# A minibinder on the surface of a DUF1795 protein

The surface this minibinder covers on the DUF1795 domain-containing protein from Nocardioides spans strands and a neighboring helical region. Acidic side chains are spread across both, with aromatic rings, alanines and arginines among them.

Target sequence: MTRLRDLTIALPPRWRRRSDPDHGVLVHARAATLPESGVAPELVLRCAPVDDDLEQWRADAMGELAGQLVGFEVDDEDAFELEGRPVVYARFAHRLGSTDLVSEQWSWLLGGTGITLTGTVAREDYADYCEVFDAVAATFEPGSRAA

Starting binder, 94 residues: NNDGLRGNPEGEFELEGIEIELPSDSVSAQREILEELKRHFTYSQHRAIKFRIAFHLGLEWRNLPPEEIGMEEFIEGAAEAIREVREELREEER

Modelled complex:
Amino acid sequence: MTRLRDLTIALPPRWRRRSDPDHGVLVHARAATLPESGVAPELVLRCAPVDDDLEQWRADAMGELAGQLVGFEVDDEDAFELEGRPVVYARFAHRLGSTDLVSEQWSWLLGGTGITLTGTVAREDYADYCEVFDAVAATFEPGSRAA
Amino acid sequence: NNDGLRGNPEGEFELEGIEIELPSDSVSAQREILEELKRHFTYSQHRAIKFRIAFHLGLEWRNLPPEEIGMEEFIEGAAEAIREVREELREEER
């Protein structure tokens, strides 16, 4: 079983970070500089126990999000290997108050533990940040490397 | 300096059959192109296109969009990358 505290991910420099491991939040990073939209881009890495396979877990989770999020609409879904690891990807629109948001989510299953990375940004800012989110997702490592 | 911002009119632009609205700033325009590709391809396909763009430009994919590449060079690389990925997808359906 891969130990969760050995996970590594390279977050953007100068983003403000916090964690809440008791609620499964391994890291919550927020851009330090606000775009003109007034919405801070965010990256959240979460963990939770999962007893399904990767694709079933994510299909069920997307169904739950459809019931929970206002204006939820899936723009893209994919399942592939990212840096040699199976991953399920989704990009979806949703709304918070009057703000249109885009979220991108990468999900891995590691020995019964589900890991999700979610990048969220205002729709008008997505072009400026989508490459940042892609780069961060590509840095995910499930455990420490041997020295 | 006009070579990094040339090649496409501000406003509507077509790249390999994909219509894109471009700002006049080259880096912003390149970001808009990369973002629009996500609407026309699945994530893994878009990632393959990005990797090929970087290859054609002599860059690492994490450095897209580049600050030092002109808009015309970026567009040429992107067009070729799109055609290559589309050709691969057609061959897989054979």
């Amino acid at each position: 079983m891969t130990r969760l505290r050995d996970l590594t991910i390279a977050l953007p420099p100068r983003w403000r970070r916090r964690s809440d491991p008791d609620h499964g939040v391994l890291v919550h990073a927020r851009a330090a500089t606000l775009p003109e939209s007034g919405v801070a881009p965010e990256l959240v890495l979460r963990c939770a126990p999962v007893d399904d396979d990767l694709e079933q877990w994510r299909a069920d989770a997307m169904g739950e999000l459809a019931g929970q999020l206002v204006g939820f609409e899936v723009d893209d879904e994919d399942a592939f290997e990212l840096e040699g690891r199976p991953v399920v990807y989704a990009r979806f629109a949703h709304r918070l108050g009057s703000t249109d948001l885009v979220s991108e989510q990468w999900s891995w299953l590691l020995g019964g533990t589900g890991i999700t990375l979610t990048g969220t940004v205002a729709r008008e800012d997505y072009a400026d940040y989508c490459e940042v989110f892609d780069a961060v997702a590509a840095t995910f490592e499930p455990g420490s490397r041997a020295a | 300096n006009n070579d990094g911002l040339r090649g496409n009119p501000e406003g509507e632009f077509e790249l390999e059959g994909i219509e894109i609205e471009l700002p006049s700033d080259s880096v912003s325009a390149q970001r808009e192109i990369l973002e629009e590709l996500k609407r026309h391809f699945t994530y893994s396909q878009h990632r393959a296109i990005k990797f090929r763009i970087a290859f054609h430009l002599g860059l690492e994919w994490r450095n897209l969009p580049p600050e030092e590449i002109g808009m015309e060079e970026f567009i040429e690389g992107a067009a070729e990358a799109i055609r290559e990925v589309r050709e691969e997808l057609r061959e897989e359906e054979r």

All contacts and outcomes here come from computer-predicted structures evaluated at the interface, not from measurements. Each round ranks one substitution in the binder against the incumbent, the best design so far.

## Helix 2 and the target's strands

Q: What does phenylalanine in place of Tyr43 do?

A: The calculation strongly disfavors it and finds no reliable pose. On helix 2, Tyr43 nestles against the target's Phe80, Tyr89, Trp106 and Asp134, hydrogen-bonding to Trp106 and Asp134. Phenylalanine lacks only the hydroxyl, which suggests that those bonds matter greatly.

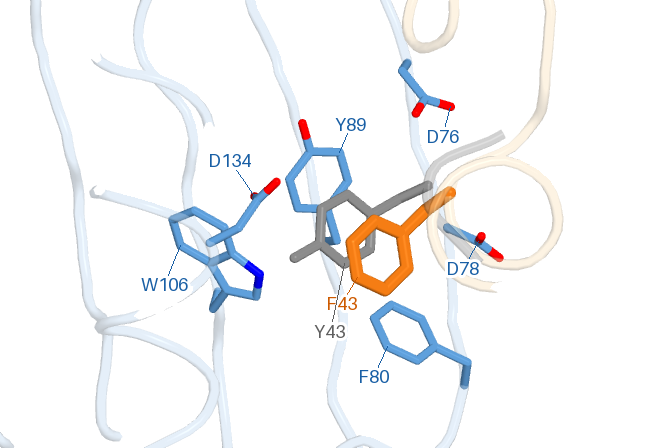
Phenylalanine (orange) in place of Tyr43 (gray), overlaid on the incumbent's pose, with target residues including Trp106 and Asp134 in blue. Only one of the repeated predictions is pictured each time, with dashes for its possible hydrogen bonds; the description keeps to bonds found in a majority of the models.

Q: And leucine in place of Tyr43?

A: It is heavily disfavored too, with no dependable placement. Leucine is hydrophobic but offers neither the flat ring nor the hydroxyl.

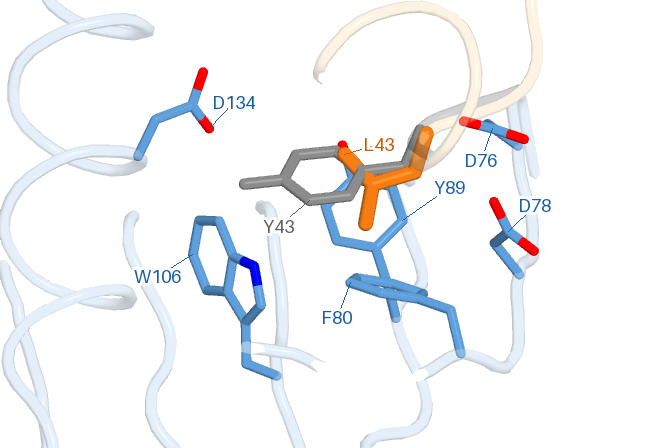
Leucine overlaid on Tyr43, near target Phe80, Tyr89 and Trp106.

Q: How does lysine in place of Ser44 fare?

A: It is sharply disfavored, leaving the pose uncertain. Ser44 rests against target Phe80 and hydrogen-bonds to target Asp78 through backbone and side chain. Lysine's charge complements aspartate, but its length probably spoils this close fit.

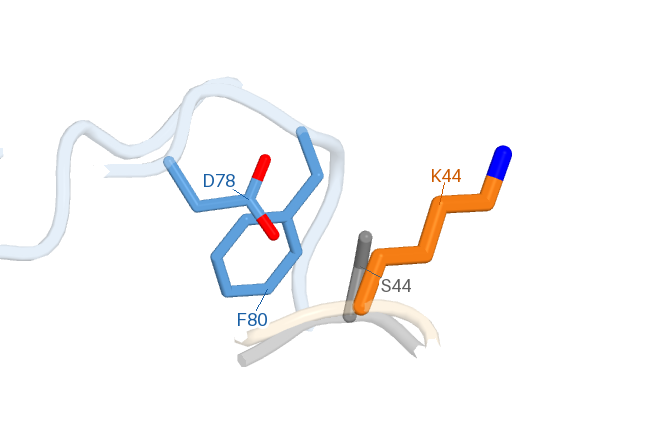
Lysine overlaid on Ser44, beside target Asp78 and Phe80.

## Polar contacts from helix 1 to helix 2

Q: What happens with glutamate in place of Lys38?

A: The calculation disfavors it by a wide margin and cannot settle on a pose. From helix 1, Lys38 forms salt bridges with the target's Glu104 and Asp134, lies against its Tyr126 and Cys130, and shares a backbone hydrogen bond with its Arg91. Reversing the charge likely turns attraction into repulsion.

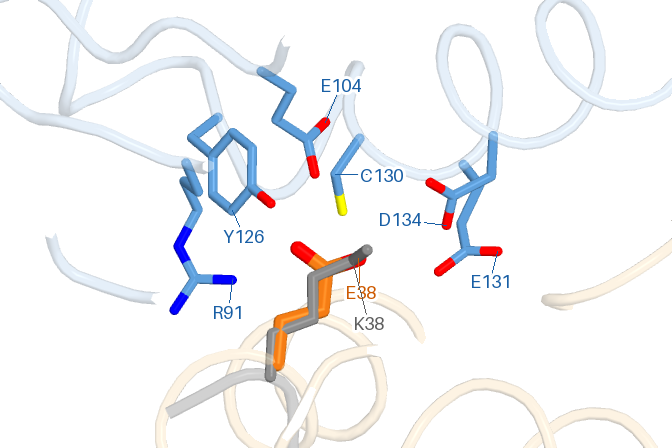
Glutamate overlaid on Lys38, among target Glu104, Tyr126 and Asp134.

Q: What about isoleucine in place of Thr42?

A: This is strongly disfavored, and no convincing complex emerges. Thr42, in the loop between helices 1 and 2, hydrogen-bonds to target Asp78. Isoleucine is similarly branched but bulkier, and has no hydroxyl to offer the acid.

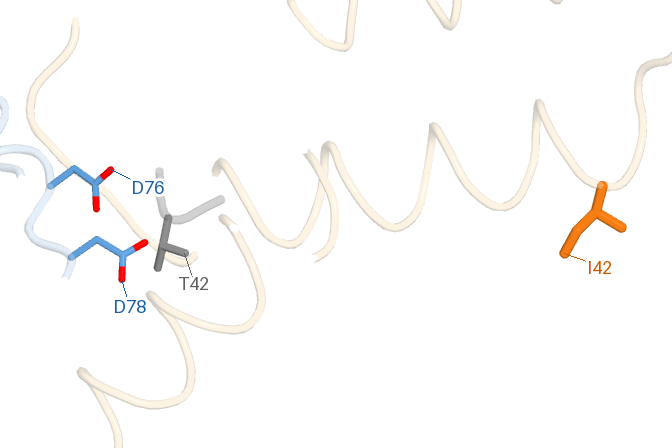
Isoleucine overlaid on Thr42, near target Asp76 and Asp78.

Q: How does leucine in place of Lys50 compare?

A: It is heavily disfavored, with the binder's position unresolved. Lys50 reaches from helix 2 to form salt bridges with target Glu131 and Asp134. Leucine cannot balance those charges, a plausible reason for the drop.

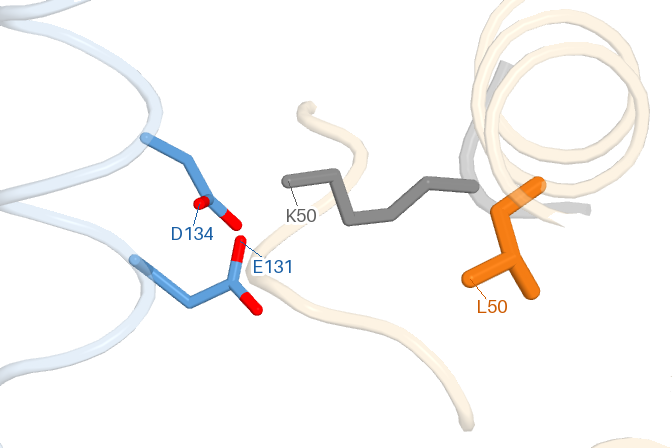
Leucine overlaid on Lys50, facing target Glu131 and Asp134.

## Helix 1 and the turn into helix 2

Q: What comes of tyrosine in place of Arg39?

A: The calculation favors it, and Tyr39 is carried forward. Arg39 holds a positive charge close to target Arg123, whereas tyrosine hydrogen-bonds to that arginine and leans on target Arg91. Relieving the repulsion and adding these contacts apparently outweighs losses elsewhere: binder Lys38's salt bridge to target Glu104, and binder Glu35's contact with target Cys130.

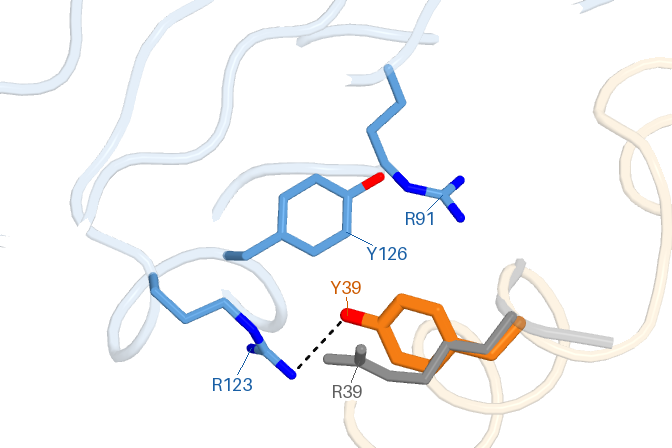
Tyrosine in place of Arg39, with target Arg91, Arg123 and Tyr126.

Q: What does arginine in place of Phe41 do?

A: It is disfavored. Either residue at this loop position only grazes target Asp76. Binder Lys38 even regains its bridge to target Glu104 and adds a hydrogen bond to target Tyr126, so the contacts do not explain the result.

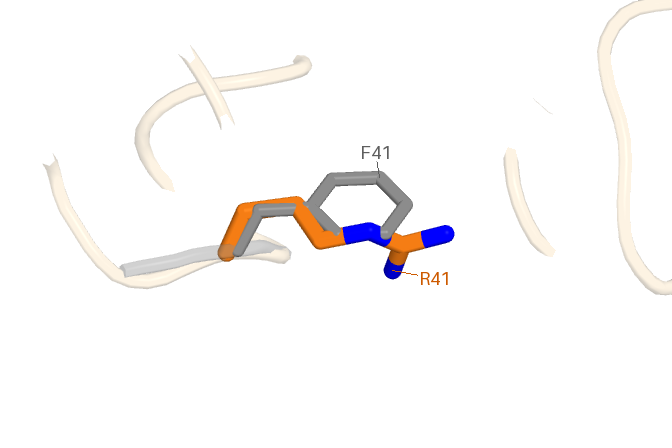
Arginine in place of Phe41, with no target residue near enough to draw.

Q: And glutamate in place of Leu34?

A: The calculation strongly disfavors it. Leu34, on helix 1, lies against target Glu131. Glutamate puts a negative charge beside that acid, probably replacing useful packing with repulsion.

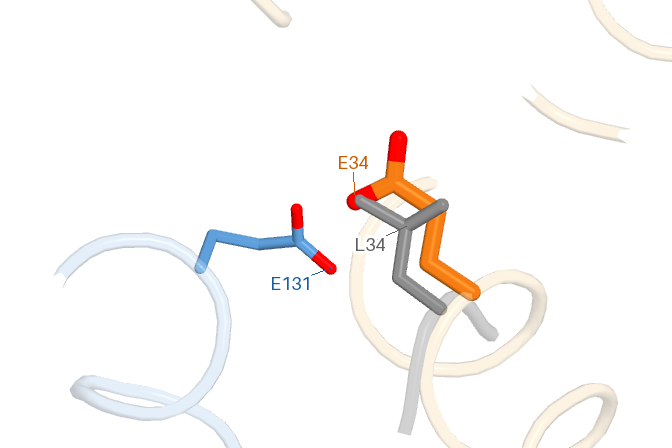
Glutamate in place of Leu34, next to target Glu131.

Q: How does lysine in place of Thr42 fare?

A: It is sharply disfavored, yielding no trustworthy pose. Lysine could in principle pair with target Asp78, but a long, flexible chain seems a poor replacement for threonine's short-range hydrogen bond.

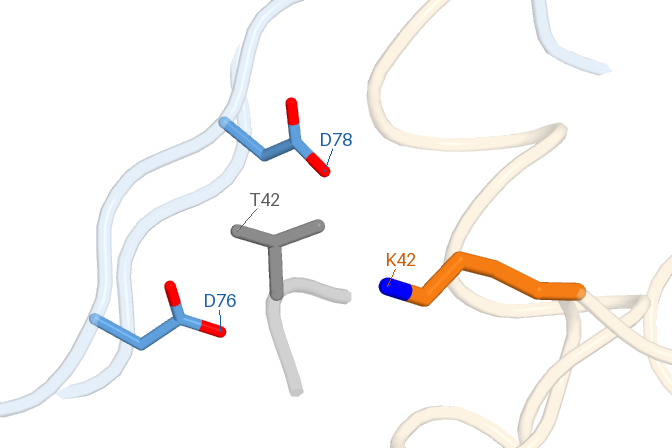
Lysine overlaid on Thr42, near target Asp76 and Asp78.

Q: What about valine in place of Tyr43?

A: Valine is heavily disfavored, and the docking is uncertain. Short and nonpolar, it presumably leaves tyrosine's space among the target's rings unfilled, and its side chain cannot hydrogen-bond.

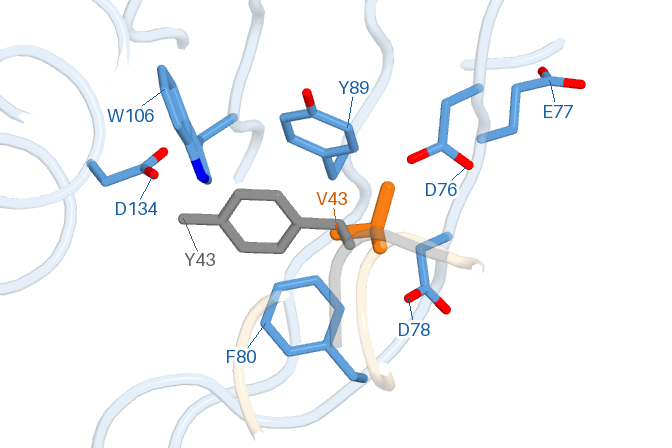
Valine overlaid on Tyr43, with target Phe80, Tyr89, Trp106 and Asp134.

Q: What happens with proline in place of Glu35?

A: The calculation is essentially indifferent, so Glu35 stays. Glutamate touches target Tyr126 and Ala127, while proline touches target Ala127 and Cys130. Binder Lys38 recovers its bridge to target Glu104 and binder Tyr39 meets target Tyr126, but binder Trp61 leaves target Ala138. Proline often strains a helix, yet here gains and losses may cancel.

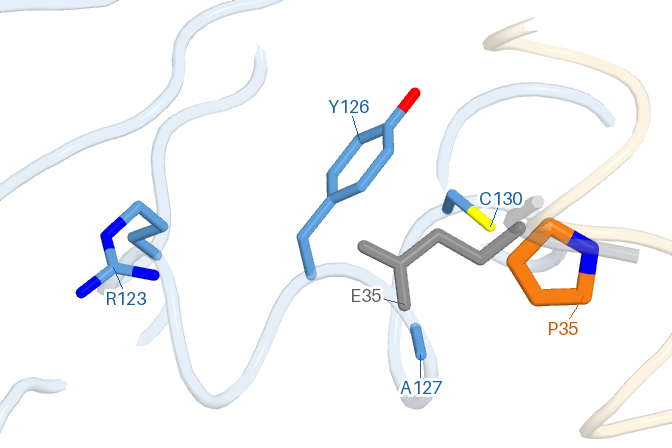
Proline in place of Glu35, with target Tyr126, Ala127 and Cys130.

## Along the target's Asp76 to Glu83 stretch

Q: How does leucine in place of Arg47 compare?

A: It is favored, and Leu47 joins the incumbent. Arg47, on helix 2, contacts target Leu82 and forms a salt bridge with target Glu83, while leucine merely brushes target Phe80 and Leu82. The benefit may be indirect: binder Lys38 bridges to target Glu104 again, and binder His46 gains a hydrogen bond to target Asp134.

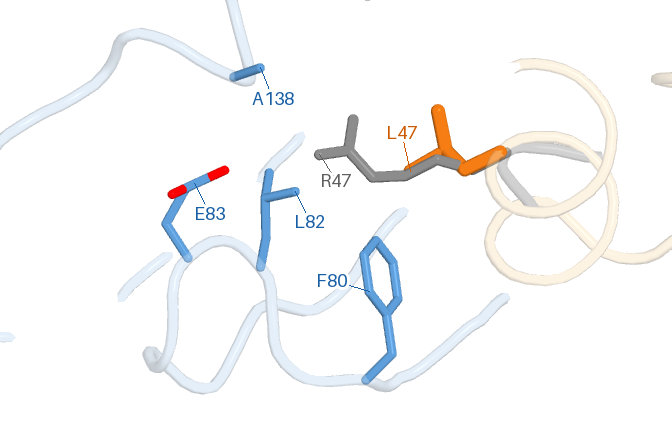
Leucine in place of Arg47, beside target Phe80, Leu82 and Glu83.

Q: What does asparagine in place of Thr42 do?

A: The calculation strongly disfavors it and gives no firm placement. Asparagine can donate hydrogen bonds, so polarity alone seems insufficient. Threonine's shape and reach toward target Asp78 probably both count.

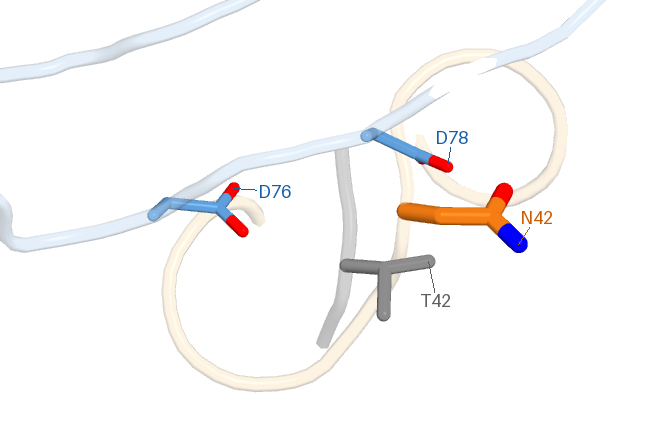
Asparagine overlaid on Thr42, near target Asp76 and Asp78.

Q: And alanine in place of Leu47?

A: It is disfavored by a large margin, with no reliable pose. Leucine's light contacts hardly account for so big an effect. Both leucine and arginine extend toward target Leu82, however, so this position may need more bulk than a methyl group.

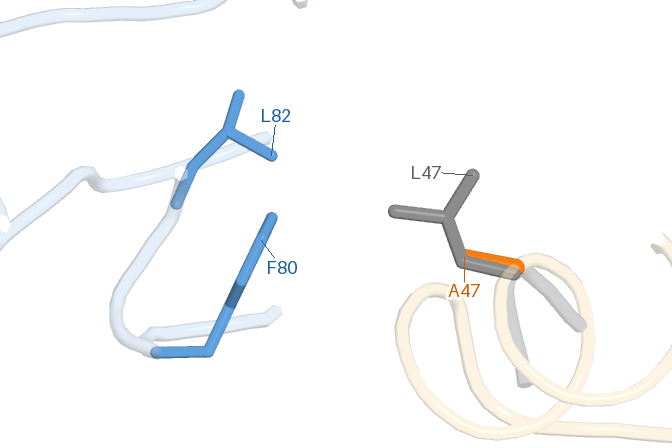
Alanine overlaid on Leu47, beside target Phe80 and Leu82.

## The rim and the aromatic center

Q: What comes of arginine in place of Glu32?

A: The calculation favors it, and Arg32 is kept. Both residues only skim target Ala127 from helix 1. Elsewhere, binder Tyr39 settles against target Tyr126 and binder Leu47 against target Phe80, while binder Trp61 loses target Ala135. Positive charge may suit this acidic surface, but no direct contact explains the gain.

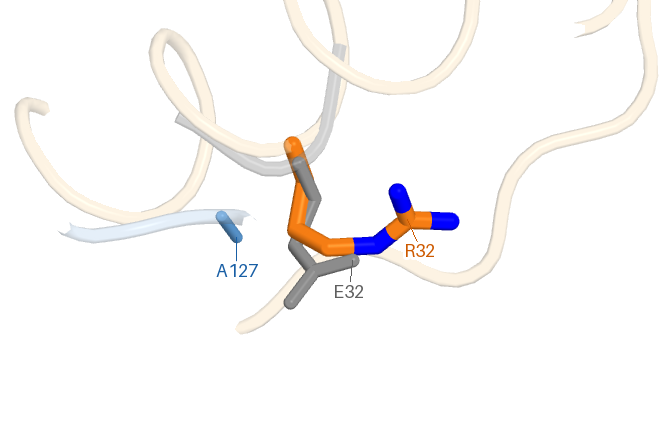
Arginine in place of Glu32, near target Ala127.

Q: How does asparagine in place of Tyr43 fare?

A: It is heavily disfavored, and the complex is poorly defined. Though polar, asparagine has no ring to pack and is probably too short to reproduce tyrosine's bonds to target Trp106 and Asp134.

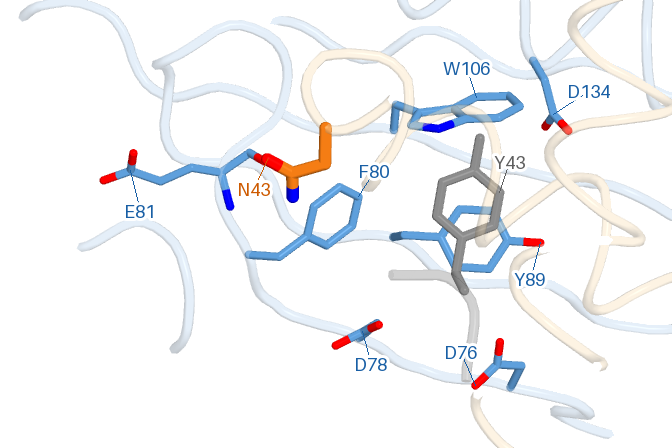
Asparagine overlaid on Tyr43, among target Phe80, Tyr89, Trp106 and Asp134.

## The whole interface

The best design combines Arg32, Tyr39 and Leu47. The calculation strongly favors it over the start and predicts its interface with confidence.

Final binder: NNDGLRGNPEGEFELEGIEIELPSDSVSAQRRILEELKYHFTYSQHLAIKFRIAFHLGLEWRNLPPEEIGMEEFIEGAAEAIREVREELREEER

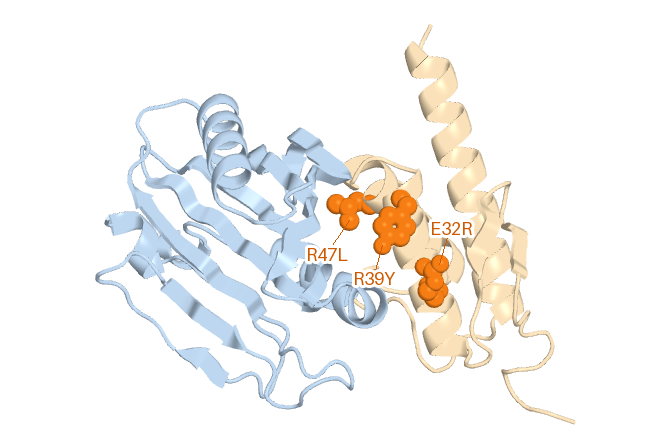
The final complex, with the target pale blue, the binder pale orange and the substituted Arg32, Tyr39 and Leu47 as orange spheres.

Against the target's strands, the predictions favor a run of hydroxyl-bearing binder residues: Thr42 and Ser44 for target Asp78, and Tyr43 to fit among the aromatic rings while bonding to target Trp106 and Asp134. Against the target's Glu104, Glu131 and Asp134, they favor positive charge from binder Lys38 and Lys50.

Around that core, they prefer leucine at binder positions 34 and 47, tyrosine at 39 beside the target's arginines, and arginine at 32, while position 35 accepts glutamate or proline. For predicted binding, the things to avoid are like charges facing each other, removing the charge of Lys38 or Lys50, shrinking position 47 to alanine, and replacing the side chains at 42 to 44, where even phenylalanine is no substitute for tyrosine.